# Reading the interface of a minibinder against molybdopterin synthase

The starting design is a helical minibinder of 70 residues that lays its second and third helices against the catalytic subunit of molybdopterin synthase from Agaricomycetes. All structures and binding effects described here are computed, and none has been measured.

Target sequence: MATGPNTDGMSAFSVDGRLETDNGVSVLTHTSLDTTHIIASVGDAGAGATAVFIGTTRDSFKGKVVTRLDYQAYTKLALKTMDDILAATRRSIPVLHTAVYHRLGTVPVGEPSIVIAVSSPHRKEAFDACEMVLEDVKARAQIWKREFYEDEPDDAAEWKENH

Starting binder: MTLEELKKAIEDYNQKELRDLMVALESRAMRIMLKGSPNGPEKYLHLEEMWLVARAQLRIVEARDEAANQ

In silico complex, binder last:
């Protein structure tokens, strides 16, 4: 699925996807992330806390002006890995509901690329679990990014692991 | 390598070995995708099957190790 003209191969693996299990909800989508909806989706009458992480595209990196990020995923593998992460998190930290949404395709400066929401009876578990999900997704999920800069040609951008 | 040959080869792998294999498989799939090979889709679908086999074994080993620690 390189950056070449053949997009059929990219549509075969870097596609929209949703996996909902007893462990939580994992979503990869090319549409903008609806943060309000995602936060509402982890609501529970027993939740005294909801922790949320929102990752957004910044306008700078190492002294360069960033214009956008592109994301690709191996969606089928990434959803399974994200669900495994939610399962492991729940084994370690008792929480009520979890959701992890990652945007694919072009994410302009200022727009969210990832939203993680975790509800629990108390705030410590919500914050701890949210951080654990974030760190594990960045370390393990099969999602790759490419940064574009104002003063460089687009063909100079290289795909990198999303660490 | 066939999936049955893979299953036999990894049945004694520990968790680290299985995770390392999964990373290698997904890295190889990404490299194939970036090259834009005419056979690219077929090649990374086979790597997907291998990755799923390794993941299934990893879940077995994780459960076994967890039980042994309790």
């Amino acid at each position: 699925m390189a950056t070449g003209p053949n997009t059929d191969g990219m549509s075969a693996f870097s596609v929209d996807g949703r996996l909902e299990t007893d462990n939580g909800v994992s979503v990869l989508t090319h549409t903008s992330l609806d943060t309000t909806h995602i936060i509402a989706s982890v609501g529970d009458a027993g939740a005294g806390a909801t922790a949320v992480f929102i990752g957004t595209t910044r306008d700078s990196f190492k002294g360069k002006v960033v214009t956008r990020l592109d994301y690709q995923a191996y969606t089928k593998l990434a959803l399974k890995t994200m669900d495994d992460i939610l399962a492991a998190t729940r084994r370690s930290i008792p929480v009520l509901h979890t959701a992890v949404y990652h945007r694919l395709g072009t994410v302009p400066v200022g727009e969210p690329s990832i939203v993680i929401a975790v509800s629990s009876p108390h705030r410590k578990e919500a914050f701890d679990a949210c951080e654990m999900v974030l760190e594990d997704v960045k370390a393990r999920a099969q999602i790759w990014k490419r940064e574009f800069y104002e003063d460089e040609p687009d063909d100079a951008a290289e795909w990198k692991e999303n660490h | 390598m066939t999936l049955e040959e893979l299953k036999k080869a990894i049945e004694d792998y520990n968790q680290k070995e299985l995770r390392d294999l999964m990373v290698a498989l997904e890295s190889r799939a990404m490299r194939i995708m970036l090259k834009g090979s005419p056979n690219g889709p077929e090649k990374y679908l086979h790597l997907e099957e291998m990755w799923l086999v390794a993941r299934a074994q990893l879940r077995i080993v994780e459960a076994r190790d967890e039980a042994a620690n309790q």

On the binder's second helix, Glu26 hydrogen-bonds to target Gln142, while Ala29, Met30, Met33 and Leu34 meet target Tyr74, Trp144, Phe13 and Trp159, respectively. On the third, Tyr44, Glu48, Trp51, Leu52 and Arg55 run from target Phe13 and Tyr74 along the target helix bearing Lys76, Leu77, Lys80 and Asp84.

Every substitution is in the binder, and each mutant is compared with its parent, the best design so far.

## 1. Glu26 to Gln and Trp51 to Val

Glu26 hydrogen-bonds to target Gln142, and Trp51 rests on target Leu77 and Lys80. What happens when they become glutamine and valine?

Predicted affinity is far lower, and no reliable binding pose emerges. Valine probably covers too little of the target helix, though either substitution could be responsible.

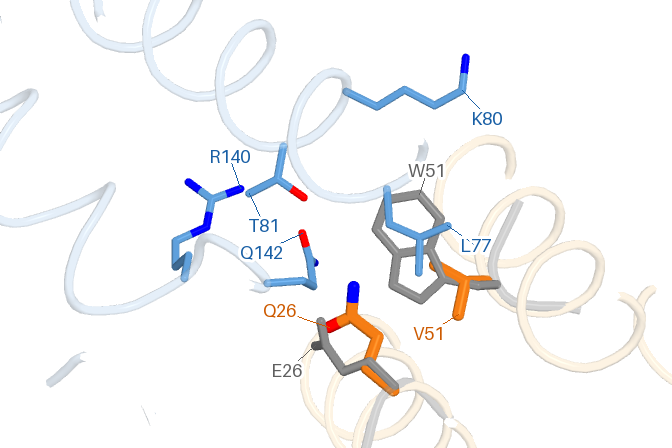
Glu26 to Gln and Trp51 to Val overlaid on the parent's pose, with old side chains gray, new ones orange, and target residues including Leu77, Lys80 and Gln142 blue. Only one of the repeated predictions is pictured each time, with dashes for its possible hydrogen bonds; some don't hold up in repeat predictions, and the text doesn't count them.

## 2. Trp51 to Tyr and Arg55 to Glu

Trp51 covers target Leu77 and Lys80, while Arg55 forms a salt bridge with target Asp84. How do a smaller ring and a reversed charge fare?

The pair is predicted to be very damaging, leaving the binder's placement uncertain. Glutamate may repel target Asp84, but its effect cannot be separated from the tyrosine's.

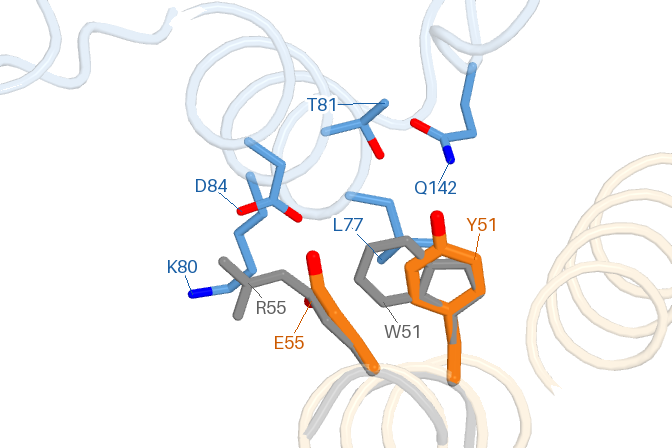
Trp51 to Tyr and Arg55 to Glu overlaid on the parent's pose, near target Leu77, Lys80 and Asp84.

## 3. Tyr44 to Ser

Tyr44 leans on target Phe13 and makes a backbone hydrogen bond with target Tyr74. What does serine do here?

It is expected to reduce affinity sharply. No dependable complex is modelled, perhaps because a small polar side chain leaves this aromatic patch uncovered.

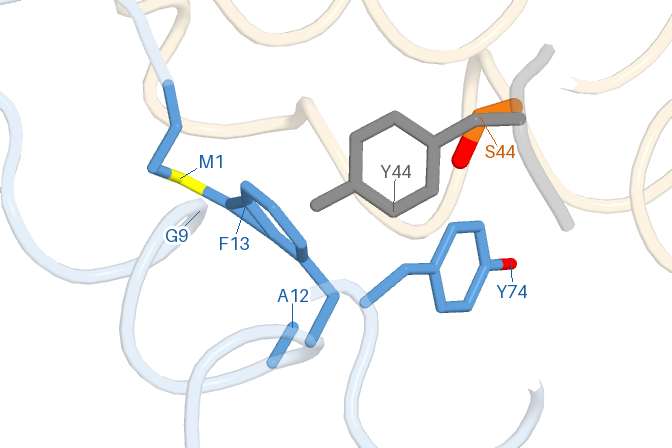
Tyr44 to Ser overlaid on the parent's pose, near target Phe13 and Tyr74.

## 4. Leu52 to Trp

Leu52 lies against target Lys80. How does a much larger hydrophobic residue compare?

Tryptophan is predicted to be very harmful, and the binder finds no clear seat. The rigid double ring may be too bulky beside the target helix.

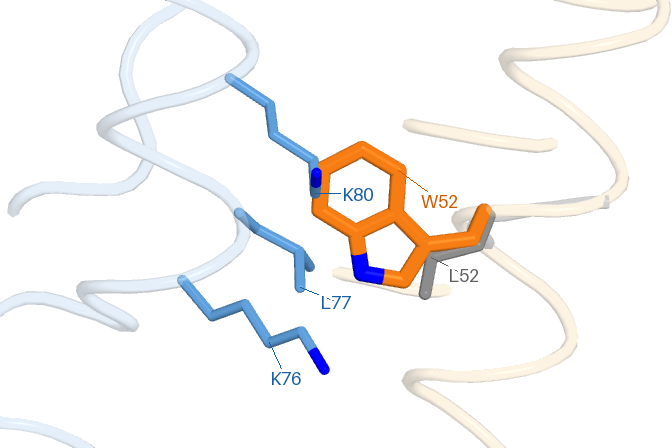
Leu52 to Trp overlaid on the parent's pose, near target Lys76, Leu77 and Lys80.

## 5. Met33 to Trp and Trp51 to Thr

Met33 touches target Phe13, and Trp51 covers target Leu77 and Lys80. What follows from enlarging the first and shrinking the second?

Predicted affinity is much lower, with no trustworthy pose. Crowding at 33, lost coverage at 51, or both could explain it.

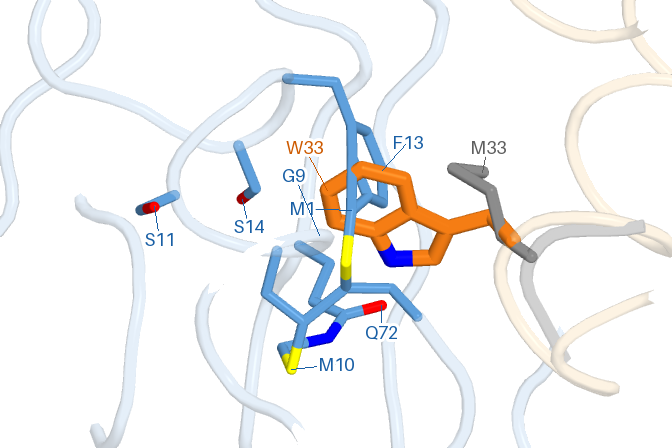
Met33 to Trp overlaid on the parent's pose, near target Met10, Phe13 and Gln72.

## 6. Glu26 to Gln and Glu66 to Ala

Glu26 bonds to target Gln142, whereas Glu66 only grazes target Arg91. Does neutralizing both matter?

It is expected to reduce affinity greatly, and the binding mode becomes unclear. The contacts offer little explanation, since glutamine can still hydrogen-bond and position 66 is peripheral.

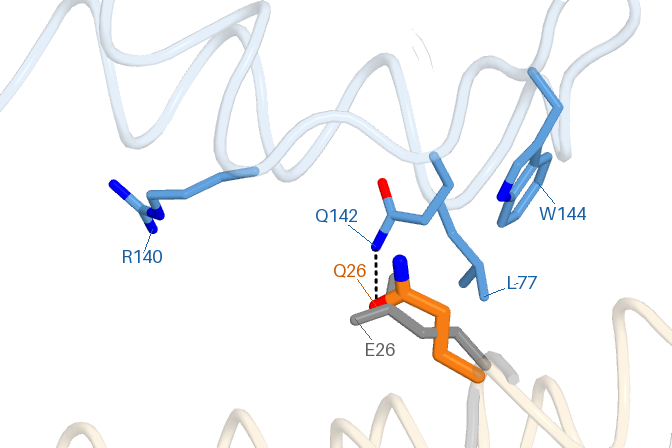
Glu26 to Gln, near target Arg140, Gln142 and Trp144.

## 7. Tyr44 to Val

Tyr44 contacts target Phe13 and has its backbone hydrogen bond with target Tyr74. What does valine do here?

It is expected to enhance affinity greatly, and this mutant becomes the parent. Val44 gives up the hydrogen bond but nestles against both target rings. Set beside the serine result, this suggests that the site prefers a compact side chain, provided it is hydrophobic.

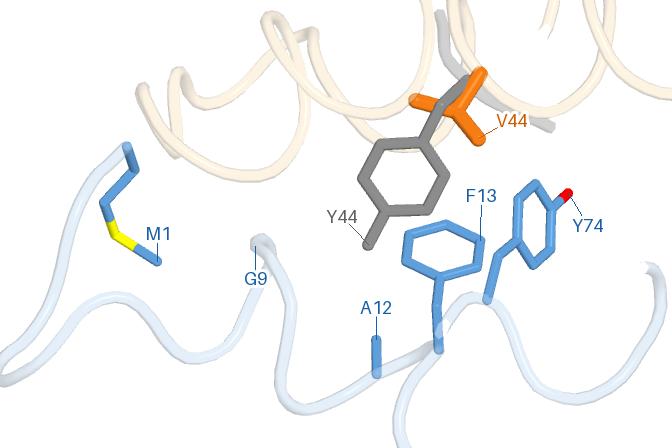
Tyr44 to Val, near target Phe13 and Tyr74.

## 8. Glu48 to Arg and Arg55 to Ala

Glu48 hydrogen-bonds to target Tyr74 and pairs with target Lys76. Arg55 pairs with target Asp84 but sits near the like charge of target Lys80. How do arginine and alanine serve instead?

Predicted affinity is far lower, and the pose is unresolved. Both original salt bridges become impossible and Arg48 may repel target Lys76, though each substitution's share is unknown.

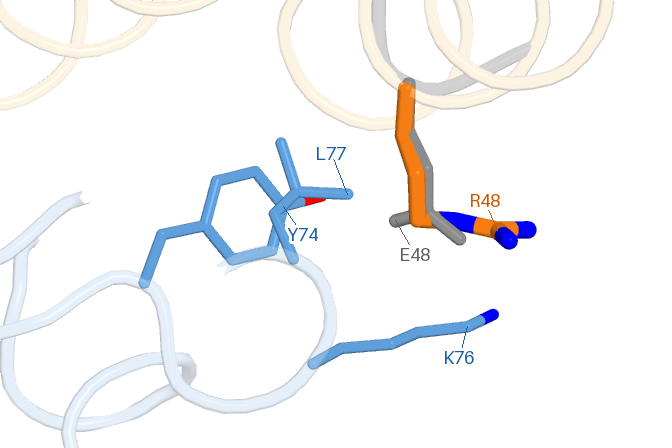
Glu48 to Arg overlaid on the parent's pose, near target Tyr74, Lys76 and Leu77.

## 9. Leu34 to Arg and Leu52 to Val

Leu34 touches target Met10 and Trp159, and Leu52 meets target Lys80. What if one gains a charge and the other is shortened?

Together they are predicted to be severely damaging, with no convincing placement. Arginine might disturb a nonpolar contact, or valine might fall short of the target; this mutant alone cannot say which.

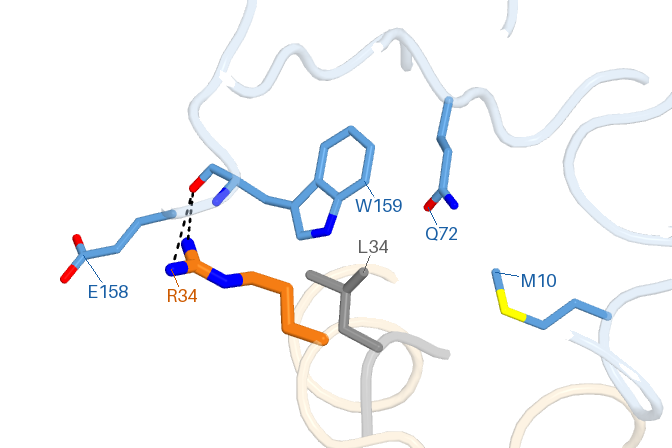
Leu34 to Arg, near target Met10, Gln72 and Trp159.

## 10. Pro41 to Tyr

Pro41, early in the third helix, only brushes target Phe13. What difference does an aromatic ring make?

The substitution is predicted to be helpful and joins Val44 in the parent. Tyr41 reaches target Thr7, Ala12 and Phe13, so the gain plausibly comes from covering surface beyond proline's reach.

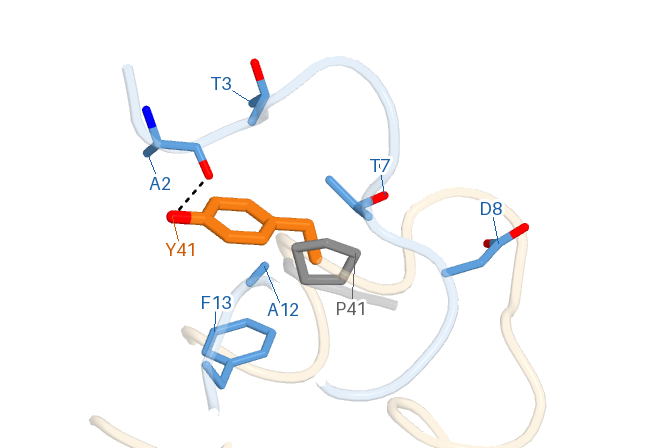
Pro41 to Tyr, near target Thr7, Ala12 and Phe13.

## 11. Glu26 to Ser and Val44 to Ile

Glu26 bonds to target Gln142, and Val44 sits against target Phe13 and Tyr74. How does a shorter polar residue combine with a slightly longer hydrophobic one?

Predicted affinity is higher, and both substitutions are carried forward. Ser26 keeps the hydrogen bond, while Ile44 retains only the contact with target Phe13. The binder shifts: its Arg19 and Val23 reach target Arg140, its Ser27 hydrogen-bonds to target Glu161, and its Tyr41 leaves target Ala12. This new seating may supply the gain, which cannot be assigned to either substitution alone.

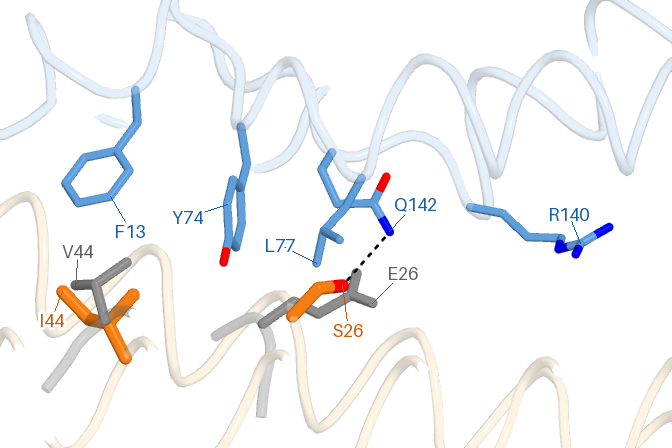
Glu26 to Ser and Val44 to Ile, near target Phe13, Tyr74 and Gln142.

## 12. Met33 to Thr

Met33 now lies among target Met10, Phe13 and Tyr74. How does a short, branched residue compare?

Threonine is expected to reduce affinity. Of those three target residues it touches only Met10, although binder Ile44 picks up target Tyr74. Methionine's flexible length seems to matter for spanning the patch.

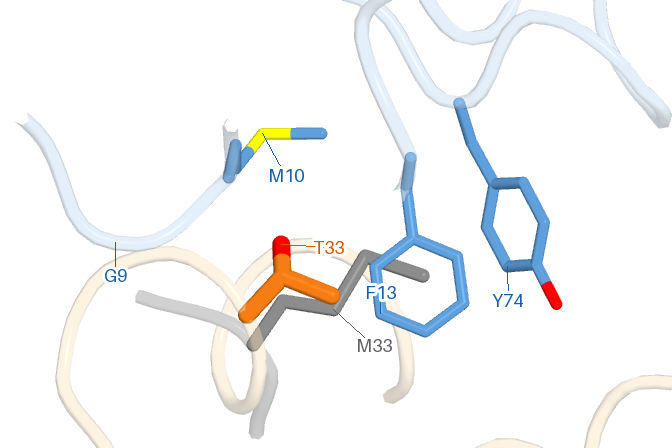
Met33 to Thr, near target Met10, Phe13 and Tyr74.

## 13. Glu48 to Asp

Glu48 hydrogen-bonds to target Tyr74 and forms a salt bridge with target Lys76. Does the acid's length matter?

Aspartate is predicted to be tolerated, without clear gain, so the parent stays. Both interactions survive, which probably explains the similar result even though binder Leu52 loses touch with target Lys80.

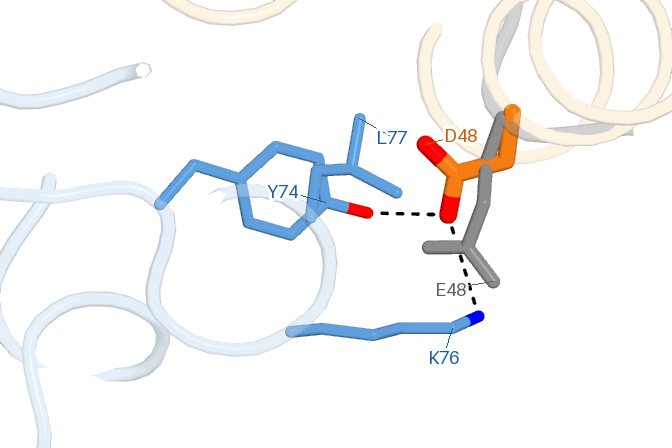
Glu48 to Asp, near target Tyr74, Lys76 and Leu77.

## 14. Leu34 to Arg

Leu34 rests against target Met10, Trp144 and Trp159. What does arginine do on its own?

Predicted affinity is about the same, and leucine is retained. Arg34 loses target Met10 but keeps both tryptophans, adding a salt bridge to target Asp8 and a hydrogen bond to target Gln72. These changes may cancel out. Suspicion for mutant 9 now leans toward Leu52 to Val, although the parent there is different.

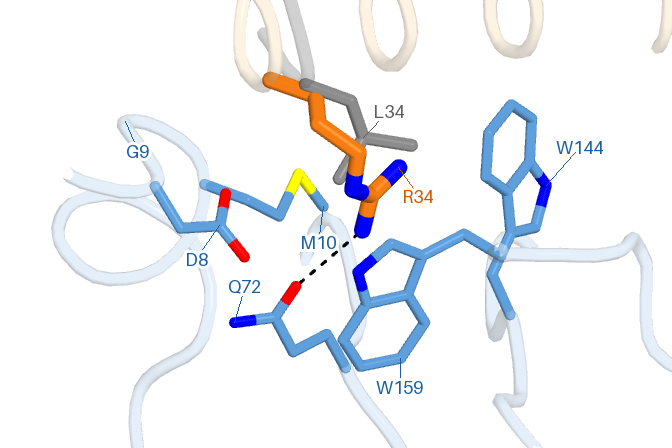
Leu34 to Arg, near target Asp8, Gln72, Trp144 and Trp159.

## 15. Pro38 to Met

Pro38 sits in the loop between the binding helices, with no lasting target contact. What does a long, flexible side chain change?

It is predicted to be harmless but no improvement, and is not kept. Met38 also finds no steady partner, the likely reason it matters so little.

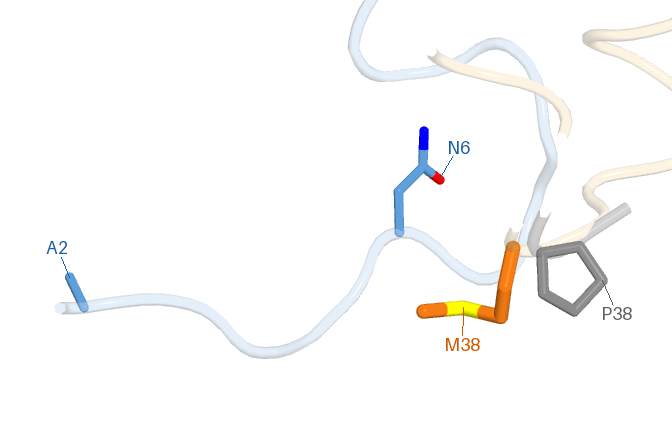
Pro38 to Met, with target Ala2 and Asn6.

## 16. Ser26 to Trp and Met33 to Glu

Ser26 bonds to target Gln142, and Met33 contacts target Met10, Phe13 and Tyr74. What comes of adding bulk at one and charge at the other?

The combination is predicted to be highly damaging, and no well-defined complex results. Tryptophan may crowd its site, and glutamate would face nonpolar neighbours; either might be enough.

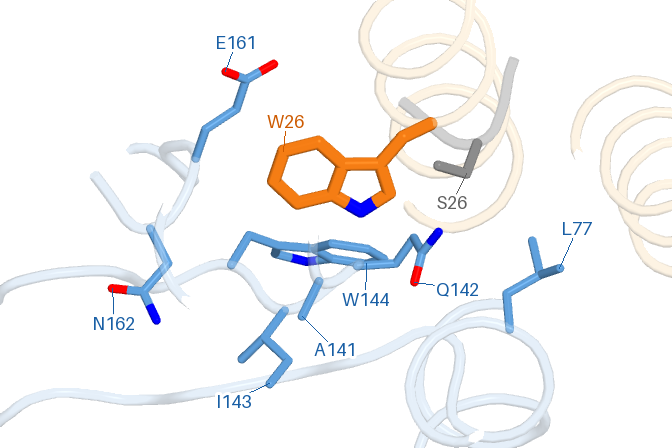
Ser26 to Trp, near target Gln142, Trp144 and Glu161.

## 17. Glu48 to Tyr

Glu48 holds target Tyr74 by a hydrogen bond and target Lys76 by a salt bridge. How does an aromatic residue compare?

Predicted affinity is far lower. Tyr48 touches target Tyr74, Lys76, Leu77 and Lys80 but makes neither polar interaction. The binder shifts, gaining contacts with target Gln72 and Ala73 while losing those with target Arg140 and Glu161. The added packing apparently cannot replace what the acid provides.

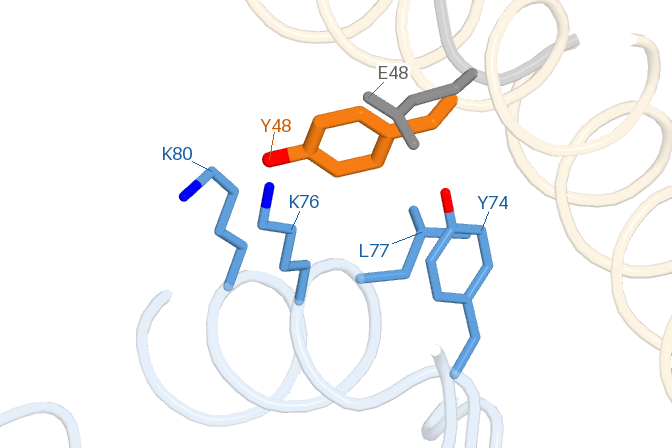
Glu48 to Tyr, near target Tyr74, Lys76, Leu77 and Lys80.

## 18. Met30 to Leu

Met30 reaches target Met10, Ala73, Tyr74, Gln142 and Trp144. What happens with a branched residue of similar size?

Predicted affinity is essentially unchanged, and the parent stands. Leu30 keeps only target Met10 and Trp144. Binder Arg31 and Leu34 leave target Trp144, a salt bridge from Arg31 replaces binder Ser27's bond to target Glu161, and binder Ile44 gains target Tyr74. The gains may offset the losses.

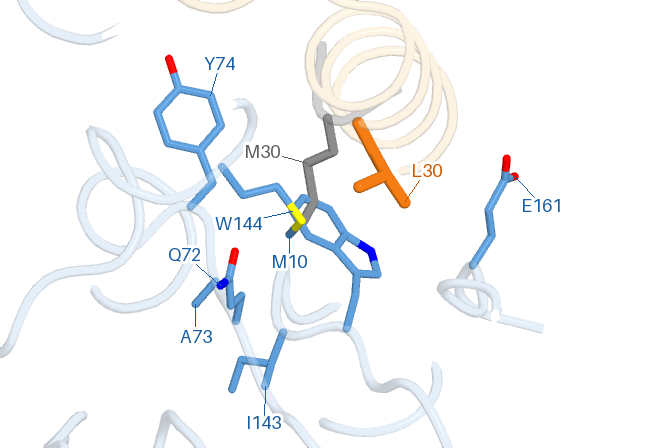
Met30 to Leu, near target Met10, Tyr74 and Trp144.

## What this target wants from a binder

The best design overall is mutant 11, carrying Glu26 to Ser, Pro41 to Tyr and Tyr44 to Ile. Its predicted affinity is far higher than the starting design's, and its interface is modelled with confidence.

Final binder: MTLEELKKAIEDYNQKELRDLMVALSSRAMRIMLKGSPNGYEKILHLEEMWLVARAQLRIVEARDEAANQ

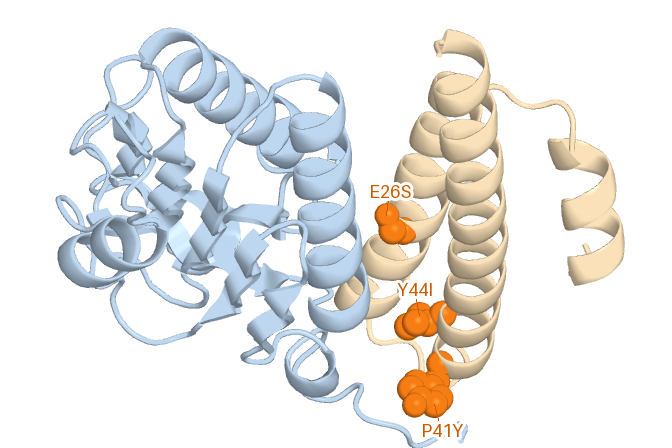
The final complex, with the target pale blue, the binder pale orange and side chains that differ from the start as orange spheres.

The predictions favor hydrophobic cover over target Met10, Phe13, Tyr74, Trp144 and Trp159. On the binder, that means methionine or leucine at 30, methionine at 33, tyrosine at 41 and a compact valine or isoleucine at 44. Position 34 accepts leucine or arginine.

Around this patch, they favor matched polar partners: an acid of either length at binder position 48 for target Tyr74 and Lys76, and serine at 26, tested only alongside Ile44, for target Gln142. Binder Trp51 and Leu52 cover the target helix around Lys80, and binder Arg55 pairs with target Asp84. All three look worth keeping, though the evidence at 51 and 55 comes only from double mutants. The final model also has untested salt bridges from binder Arg59 to target Asp84 and from binder Glu62 to target Arg91.

In the binder, the predictions disfavor serine at 44, threonine at 33, tyrosine at 48 and tryptophan at 52. They appear to reward side chains whose size and polarity suit their neighbours more than those that simply touch more of the target.